# Mutating a nanobody against an Acinetobacter plasmid stabilization system protein

The target, Acinetobacter plasmid stabilization system protein (possibly one domain of it): MKVIFTKQAENDLEQIADFIALDNPIRALSFIKELEQKSLAIADMPKAFPIVSELPELNIRRRVYQNYSIFFCIEVEGIFIVRILNSTMNYTALFES

The starting nanobody, numbered sequentially rather than by an antibody scheme: QVQLQESGGGSVQAGGSLTLSCAASGYTFGTIVFGWFRQAPGKENEGVAAIAKPGELITYADSVKGRFTISRDNAKDTVYLRMNSLKPEDTAIYYCASERKKHKHPSHLPYWGQGTQVTVSS

Computed backbone of the complex, before any changes:
């Protein structure tokens, strides 16, 4: 099963790297690589990660890695990574629009 | 398609020098961080050096400080790693990396190059 990053998820990775690079450019690149690897690994057991309980009708699941949450859904074409956000963010407002 | 193409690798005696280049075709404006990473046989991938566009912050791994210099030429979209006083421990495949791409399609990921081998003999 393949893993597909949406445009928004790619932009999220770039913004995460930009933020970390203000202090540590090496870590910025290594960390988005780690997030990429954790996202790809979702395909091993996609249903092992819980559905986001605040938005049950969207069937969006979440994998946590350090201070970040990888939001994804399972579709016929594969696993779509829809957002990658800081876990402390009020992400429900981003999905309610 | 976005490409990072490393060159300049090769074999050199301990104490020697090499300069790696990374041609970042398809990268312009908006690329904020370029870096060099390396992976030696049986070791985890290690960050070596990186340069951030805003403020031009440069970071080196402790193991290469004073010996390696990263630089970028934004007009040529090229990043360099000048490596002096090479040691056998520097033997690895060296990868160029960036968090951003010029073209809207890669299928999915922040881009790494294919890597270039550096071998340092005793």
């Amino acid at each position: 099963m393949k893993v597909i990053f949406t445009k928004q998820a790619e932009n999220d990775l770039e913004q995460i790297a930009d933020f970390i690079a203000l202090d540590n450019p090496i870590r910025a690149l290594s960390f988005i690589k780690e997030l990429e690897q954790k996202s790809l690994a979702i395909a091993d057991m996609p249903k092992a990660f819980p559905i986001v309980s605040e938005l049950p009708e969207l069937n969006i699941r979440r994998r946590v890695y350090q201070n970040y949450s990888i939001f994804f859904c399972i579709e016929v074409e594969g696993i779509f990574i829809v957002r990658i956000l800081n876990s402390t963010m009020n992400y429900t407002a981003l999905f309610e629009s | 398609q976005v490409q990072l193409q490393e060159s300049g690798g090769g074999s050199v005696q301990a104490g020697g020098s090499l300069t790696l280049s990374c041609a970042a075709s398809g990268y312009t404006f908006g690329t904020i961080v370029f870096g060099w990473f390396r992976q030696a046989p049986g070791k985890e991938n290690e960050g070596v050096a990186a340069i951030a566009k805003p403020g031009e912050l440069i970071t080196y791994a402790d193991s290469v400080k004073g010996r390696f210099t990263i630089s970028r030429d934004n007009a040529k979209d090229t990043v360099y790693l000048r490596m002096n006083s090479l040691k056998p421990e520097d033997t690895a495949i060296y990868y160029c990396a960036s968090e951003r791409k010029k073209h809207k399609h890669p299928s999915h990921l922040p881009y790494w190059g294919q890597g270039t081998q550096v071998t340092v003999s005793s």

All structures and binding outcomes here were predicted by computation, not measured.

## Ile32→Val/Leu57→Phe/His108→Phe

In the starting nanobody, Ile32 (CDR1) lay against target Asp18, Leu57 (CDR2) met target Asp23 and Pro25, and His108 (CDR3) had no consistent partner. Here is what Val, Phe and Phe did at those positions: they lowered predicted affinity. The variant could not be placed reliably on the target, so its contacts offered no explanation.

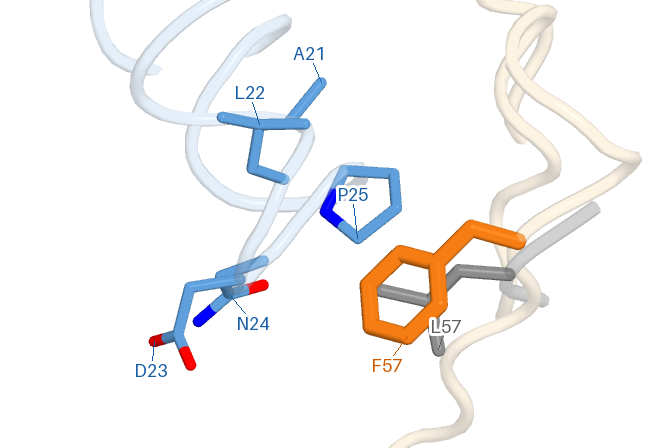
Leu57→Phe near target Asp23 and Pro25, with the old side chain gray, the new one orange and target residues blue. Only one of the repeated predictions is pictured each time, with dashes for its possible hydrogen bonds; the text counts only contacts that most of the models share.

## Gly35→Asp/Leu57→Tyr/Thr59→Asp

The binder's Gly35 grazed target Leu29, Leu57 met target Asp23 and Pro25, and Thr59 rested on target Ile26. These mutations left the nanobody a far weaker predicted binder. No dependable pose emerged, though placing carboxylates beside hydrophobic side chains was plausibly costly.

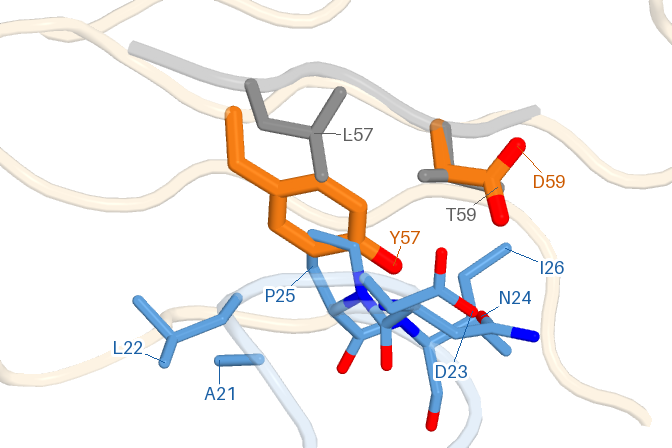
Leu57→Tyr/Thr59→Asp, laid onto the earlier pose, near target Asp23, Pro25 and Ile26.

## Ile32→Lys

The binder's Ile32 offered only hydrocarbon to the acidic target Asp18. With lysine there, predicted binding was comparable to that of the current lead, still the starting design. Lys32 formed a salt bridge with target Asp18, but such pairs often barely repay the cost of shedding water.

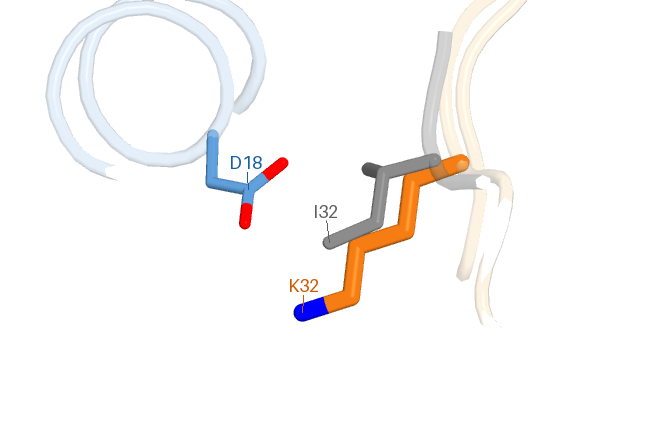
Ile32→Lys beside target Asp18.

## Glu99→Ile/Lys104→Thr/His108→Leu

In CDR3, Glu99 touched target Ala17 and sat near the like charge of target Asp18, while Lys104 and His108 made no lasting contact. Together, the mutations kept predicted affinity about level and were not retained. Ile99 reached target Ala17, Ala28, Leu29 and Ile32, Leu108 brushed target Glu10 and Glu14, and Thr104 stayed free. Why the added packing brought no gain was unclear.

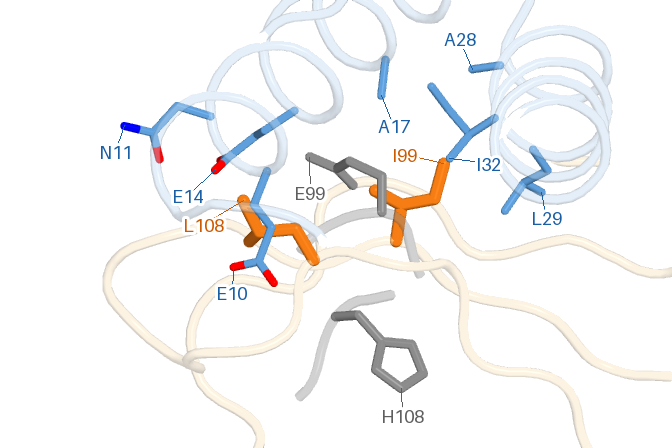
Glu99→Ile/His108→Leu with target Glu10, Glu14, Ala17, Ala28, Leu29 and Ile32.

## Ala50→Leu/Leu57→Val/His108→Ile

The binder's Ala50 sat against target Pro25 and Ile26, Leu57 met target Asp23 and Pro25, and His108 was unengaged. This variant came out a much weaker predicted binder, with no trustworthy pose. Leucine may have overfilled the space at position 50, although that mutation was not tested alone.

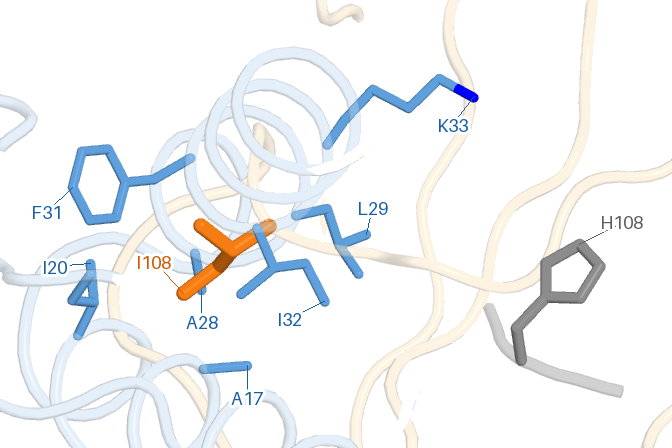
His108→Ile, laid onto the earlier pose, with target Ala17, Leu29 and Ile32.

## Val33→Tyr/Ser107→Thr/Pro110→Ile

The binder's Val33 contacted target Pro25 and Leu29, Ser107 skimmed target Glu10, and Pro110 leaned on target Ile32. With these replaced, predicted binding fell far below the current lead's. The complex was too uncertain to interpret, but a tyrosine ring could have crowded the site that held valine.

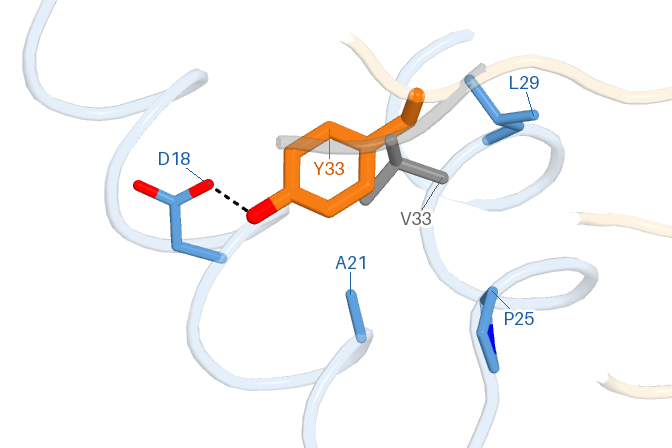
Val33→Tyr near target Asp18, Ala21, Pro25 and Leu29.

## Ile32→Lys/Leu57→Ile/His108→Met

The binder's Ile32 faced target Asp18, Leu57 lay on target Asp23 and Pro25, and His108 lacked a partner. This combination raised predicted affinity and became the current lead.

Lys32 made its salt bridge with target Asp18, Ile57 settled against target Leu22 and Pro25, and Met108 brushed target Glu36, which also gained a backbone hydrogen bond with binder Leu109. Since Lys32 alone had been neutral, the gain probably required at least one of the other mutations.

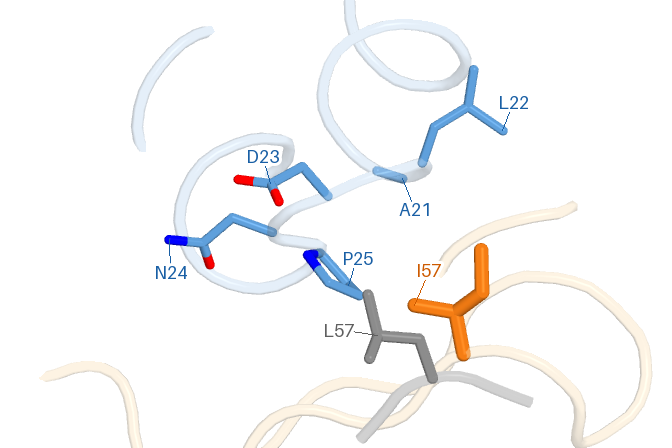
Leu57→Ile near target Leu22, Asp23 and Pro25.

## Gly35→Ile

The binder's Gly35 lay just within reach of target Leu29. Isoleucine there left a far weaker predicted binder that had no reliable pose. As a single mutation, it pinned the loss on this position, where glycine's lack of a side chain probably lets the target helix approach closely.

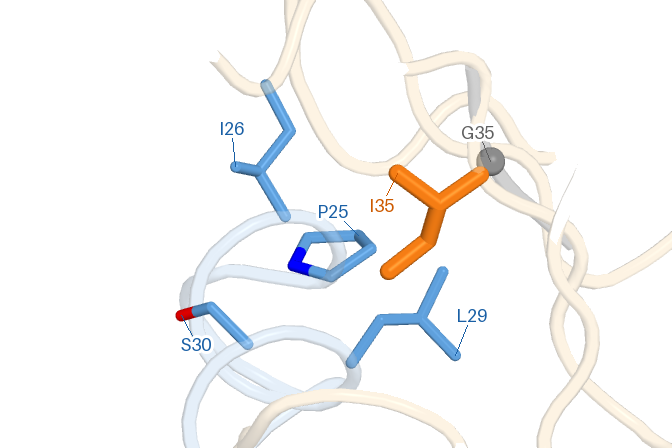
Gly35→Ile, laid onto the earlier pose, near target Ile26, Leu29 and Ser30.

## Glu99→Leu/Pro106→Gly/Pro110→Ser

In the current lead, Glu99 sat near the acidic target Glu14 and Asp18, Pro106 grazed target Ile4 and Phe5, and Pro110 met target Ile32 and Lys33. The nanobody with these mutations was predicted to bind far more strongly, and became the current lead.

Leu99 nestled among target Ala28, Leu29 and Ile32. Gly106 made a backbone hydrogen bond with target Glu10, and Ser110 hydrogen-bonded to target Glu36. Elsewhere, binder Ala97 reached target Leu29 and binder His103 engaged target Glu10. Relieving charge repulsion may have helped, as may replacing prolines, which have no backbone NH to donate. No mutation could be credited individually.

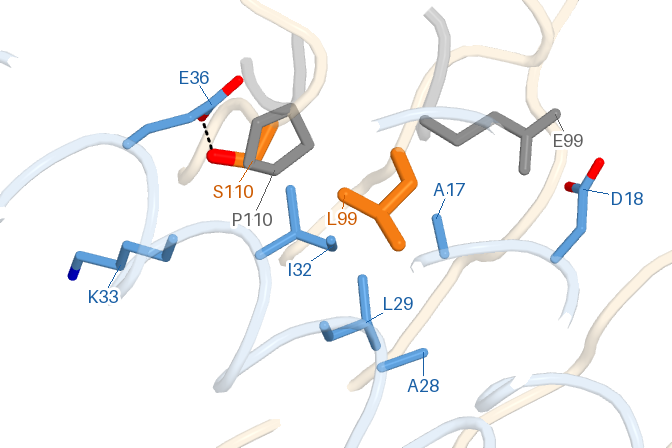
Glu99→Leu/Pro110→Ser with target Asp18, Ala28, Leu29, Ile32 and Glu36.

## Ala52→Met/Met108→Lys/Leu109→Asn

The binder's Ala52 touched target Pro25, Met108 now lay on target Phe5 and Glu36, and Leu109 covered target Leu13, Glu14 and Ile32. These mutations lowered predicted affinity. Met52 shifted to target Ala21, Lys108 only grazed target Glu36, and Asn109 kept just the backbone bond to that glutamate. Trading hydrophobic packing for polar side chains was a likely cause.

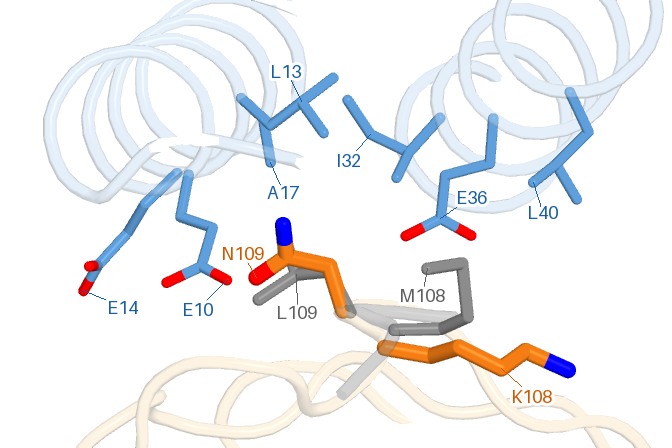
Met108→Lys/Leu109→Asn near target Leu13, Ile32, Glu36 and Leu40.

## Leu99→Ile/Gly106→Ser/Ser107→Trp

The binder's Leu99 contacted target Ala28, Leu29 and Ile32, while Gly106 bonded to target Glu10 and Ser107 brushed it. The result was an about equally good predicted binder, so the current lead stayed. Ile99 added target Ala17, and Trp107 covered target Phe5 and Glu10. However, binder positions 103 and 106 lost their hydrogen bonds, perhaps cancelling the gains.

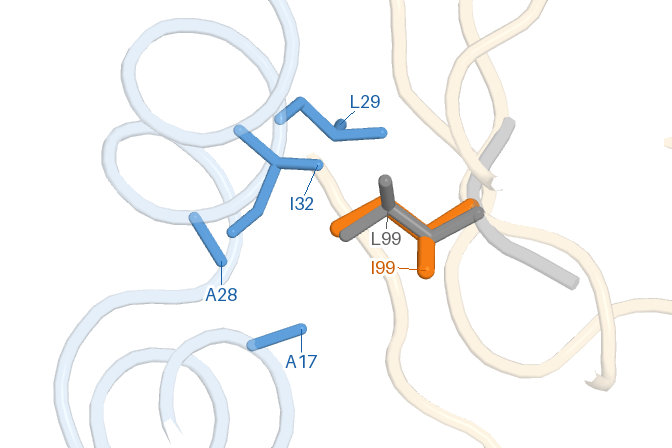
Leu99→Ile among target Ala17, Ala28, Leu29 and Ile32.

## Val33→Ile/Thr59→Lys/Ser110→Asn

The binder's Val33 met target Pro25 and Leu29, Thr59 met target Pro25 and Ile26, and Ser110 bonded to target Glu36. This variant was predicted to be weaker than the current lead. Lys59 added target Asn24, but Ile33 lost target Pro25, Asn110 lost the bonds to target Glu36, and binder Leu99 slipped off target Ala28 and Leu29. The larger side chains may have unseated the interface.

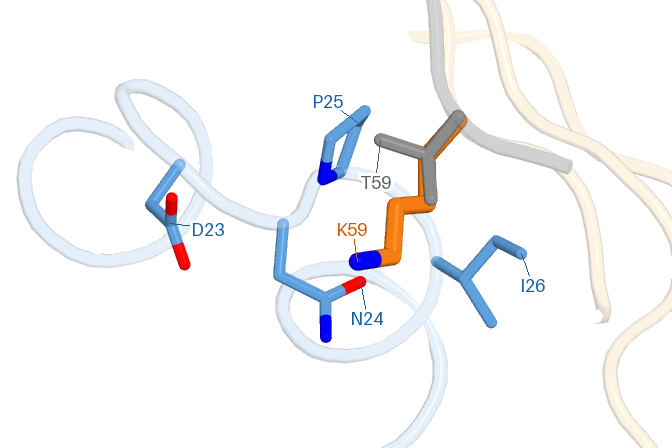
Thr59→Lys near target Asn24, Pro25 and Ile26.

## Ser107→Asn

The binder's Ser107 made only glancing contact with target Glu10. Asparagine kept predicted affinity essentially unchanged and was not adopted. It touched the glutamate just as lightly, suggesting that either small, neutral polar residue would serve.

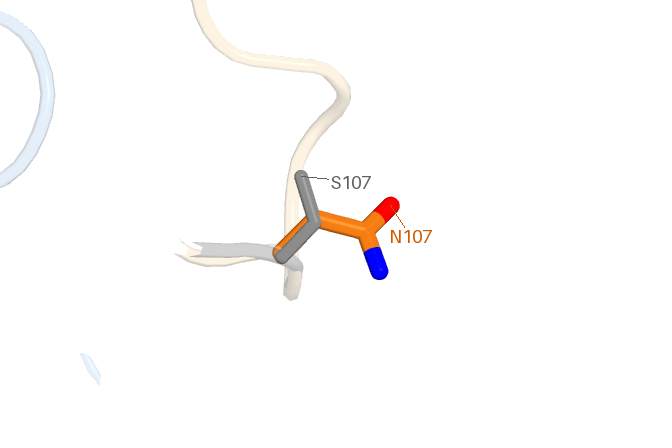
Ser107→Asn, with no target residue near enough to draw.

## Leu109→Ile

The binder's Leu109 lay against target Leu13, Glu14 and Ile32, with a backbone bond to target Glu36. Its isomer left the nanobody a stronger predicted binder, which became the current lead.

Ile109 kept all those partners except target Glu14. Around it, binder Met108 reached target Leu40, Ser107 gained a backbone bond with target Glu10, and Lys101 met target Glu14, while His103 lost its bonds. Branching closer to the backbone may have resettled the loop, so the benefit could have come through neighboring residues.

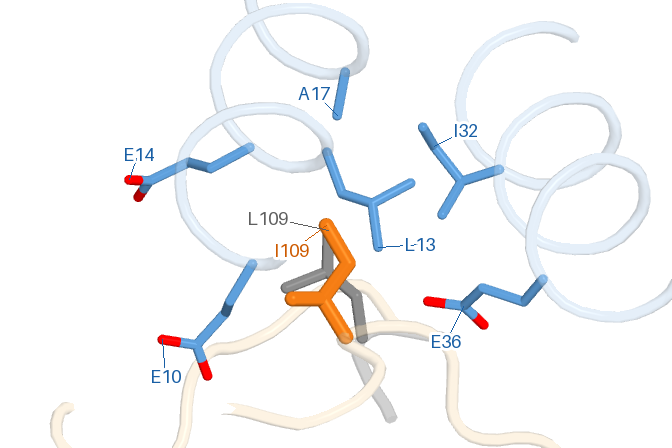
Leu109→Ile near target Leu13, Glu14, Ile32 and Glu36.

## Lys32→Arg/Gly35→Arg/Leu99→Ile

The binder's Lys32 paired with target Glu14 and Asp18, Gly35 skimmed target Leu29, and Leu99 met target Ala28, Leu29 and Ile32. With these mutations, predicted binding was far weaker than the current lead's, and no credible pose remained. Arg35 was the likeliest cause, since a bulky residue there had been damaging on its own.

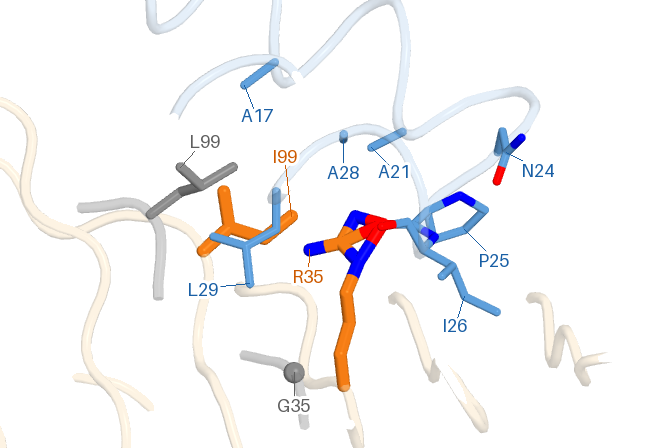
Gly35→Arg/Leu99→Ile near target Pro25, Ile26, Ala28 and Leu29.

## Lys102→Arg/Gly106→Ser/Ser107→Asp

The binder's Lys102 and Gly106 lightly touched the region around target Lys7 and Glu10, and Ser107 hydrogen-bonded to that glutamate. These changes lowered predicted affinity. Arg102 gained a salt bridge with target Glu14, but binder Lys101 stopped packing there, and Asp107 faced the like charge of target Glu10. Exchanging hydrogen bonds for repulsion probably outweighed the new bridge.

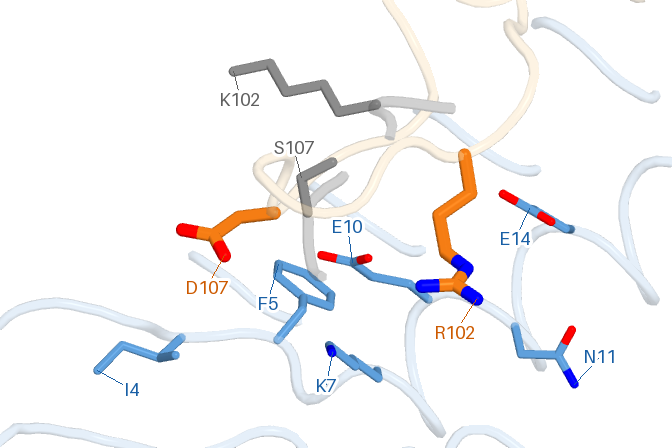
Lys102→Arg/Ser107→Asp near target Lys7, Glu10 and Glu14, with the old binder laid onto the new pose.

## Leu99→Phe

The binder's Leu99 occupied the patch formed by target Ala28, Leu29 and Ile32. Phenylalanine left a far weaker predicted binder. It kept those partners and added target Ala17, as the apparently tolerated isoleucine had, so contacts alone did not explain the loss. A large, rigid ring may have fitted poorly.

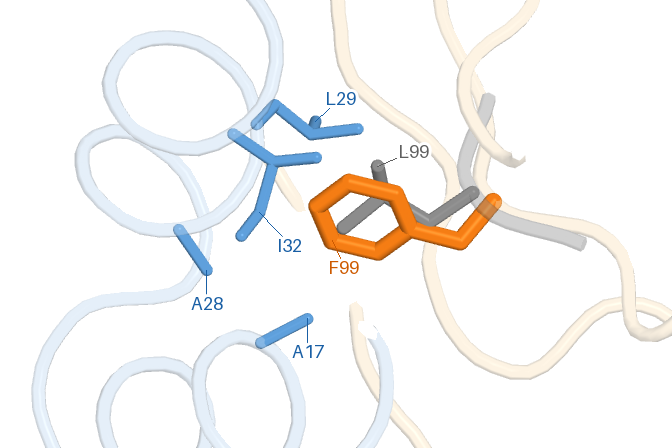
Leu99→Phe among target Ala17, Ala28, Leu29 and Ile32.

## Ala52→Ile/Ile57→Trp/Thr59→Ser

These CDR2 residues all touched target Pro25, with Ile57 also on target Leu22 and Thr59 on target Ile26. The variant was predicted to bind more weakly than the current lead. Ile52 and Ser59 kept their partners, but Trp57 found no stable contact, and binder Ala97 and Lys101 lost packing. Tryptophan may have been too large to settle there.

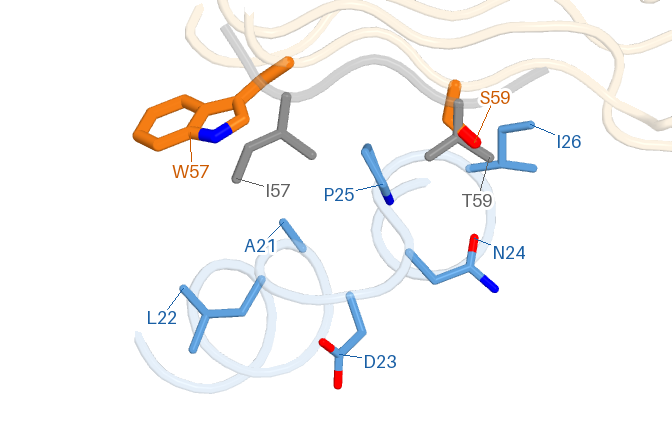
Ile57→Trp/Thr59→Ser near target Leu22, Pro25 and Ile26.

## What this target wants from a binder

The best design carried Ile32→Lys/Leu57→Ile/Glu99→Leu/Pro106→Gly/His108→Met/Leu109→Ile/Pro110→Ser. It was predicted to bind far better than the start, through a confidently modelled interface.

Its sequence: QVQLQESGGGSVQAGGSLTLSCAASGYTFGTKVFGWFRQAPGKENEGVAAIAKPGEIITYADSVKGRFTISRDNAKDTVYLRMNSLKPEDTAIYYCASLRKKHKHGSMISYWGQGTQVTVSS

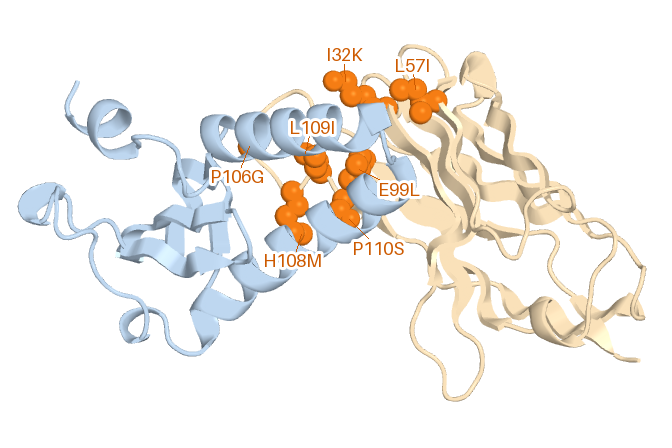
The final complex, with the target pale blue, the binder pale orange and side chains that differ from the start as orange spheres.

The predictions favored a compact, largely hydrophobic surface against target Leu22, Pro25, Ile26 and Leu29, supplied by binder Val33, Phe37, Ala50, Ala52, Ile57, Thr59 and Ala97, with glycine at 35. In CDR3, they favored nonaromatic hydrophobic side chains: Leu99 against target Ala28, Leu29 and Ile32, Met108 against target Phe5 and Leu40, and Ile109 against target Leu13 and Ile32.

The target's acidic residues were best met by lysines and hydrogen-bond donors. Binder Lys32 and Lys101 faced the region of target Glu14 and Asp18, Ser107 bonded to target Glu10, and the backbone at 109 and 110 bonded to target Glu36. An added salt bridge alone brought no predicted gain.

The clearest things to avoid in the binder were bulk at 35 and phenylalanine at 99. Combined mutations also argued, less directly, against larger residues at 33 and 50, aromatics at 57, polar replacements at 108 and 109, and acids facing the target's own.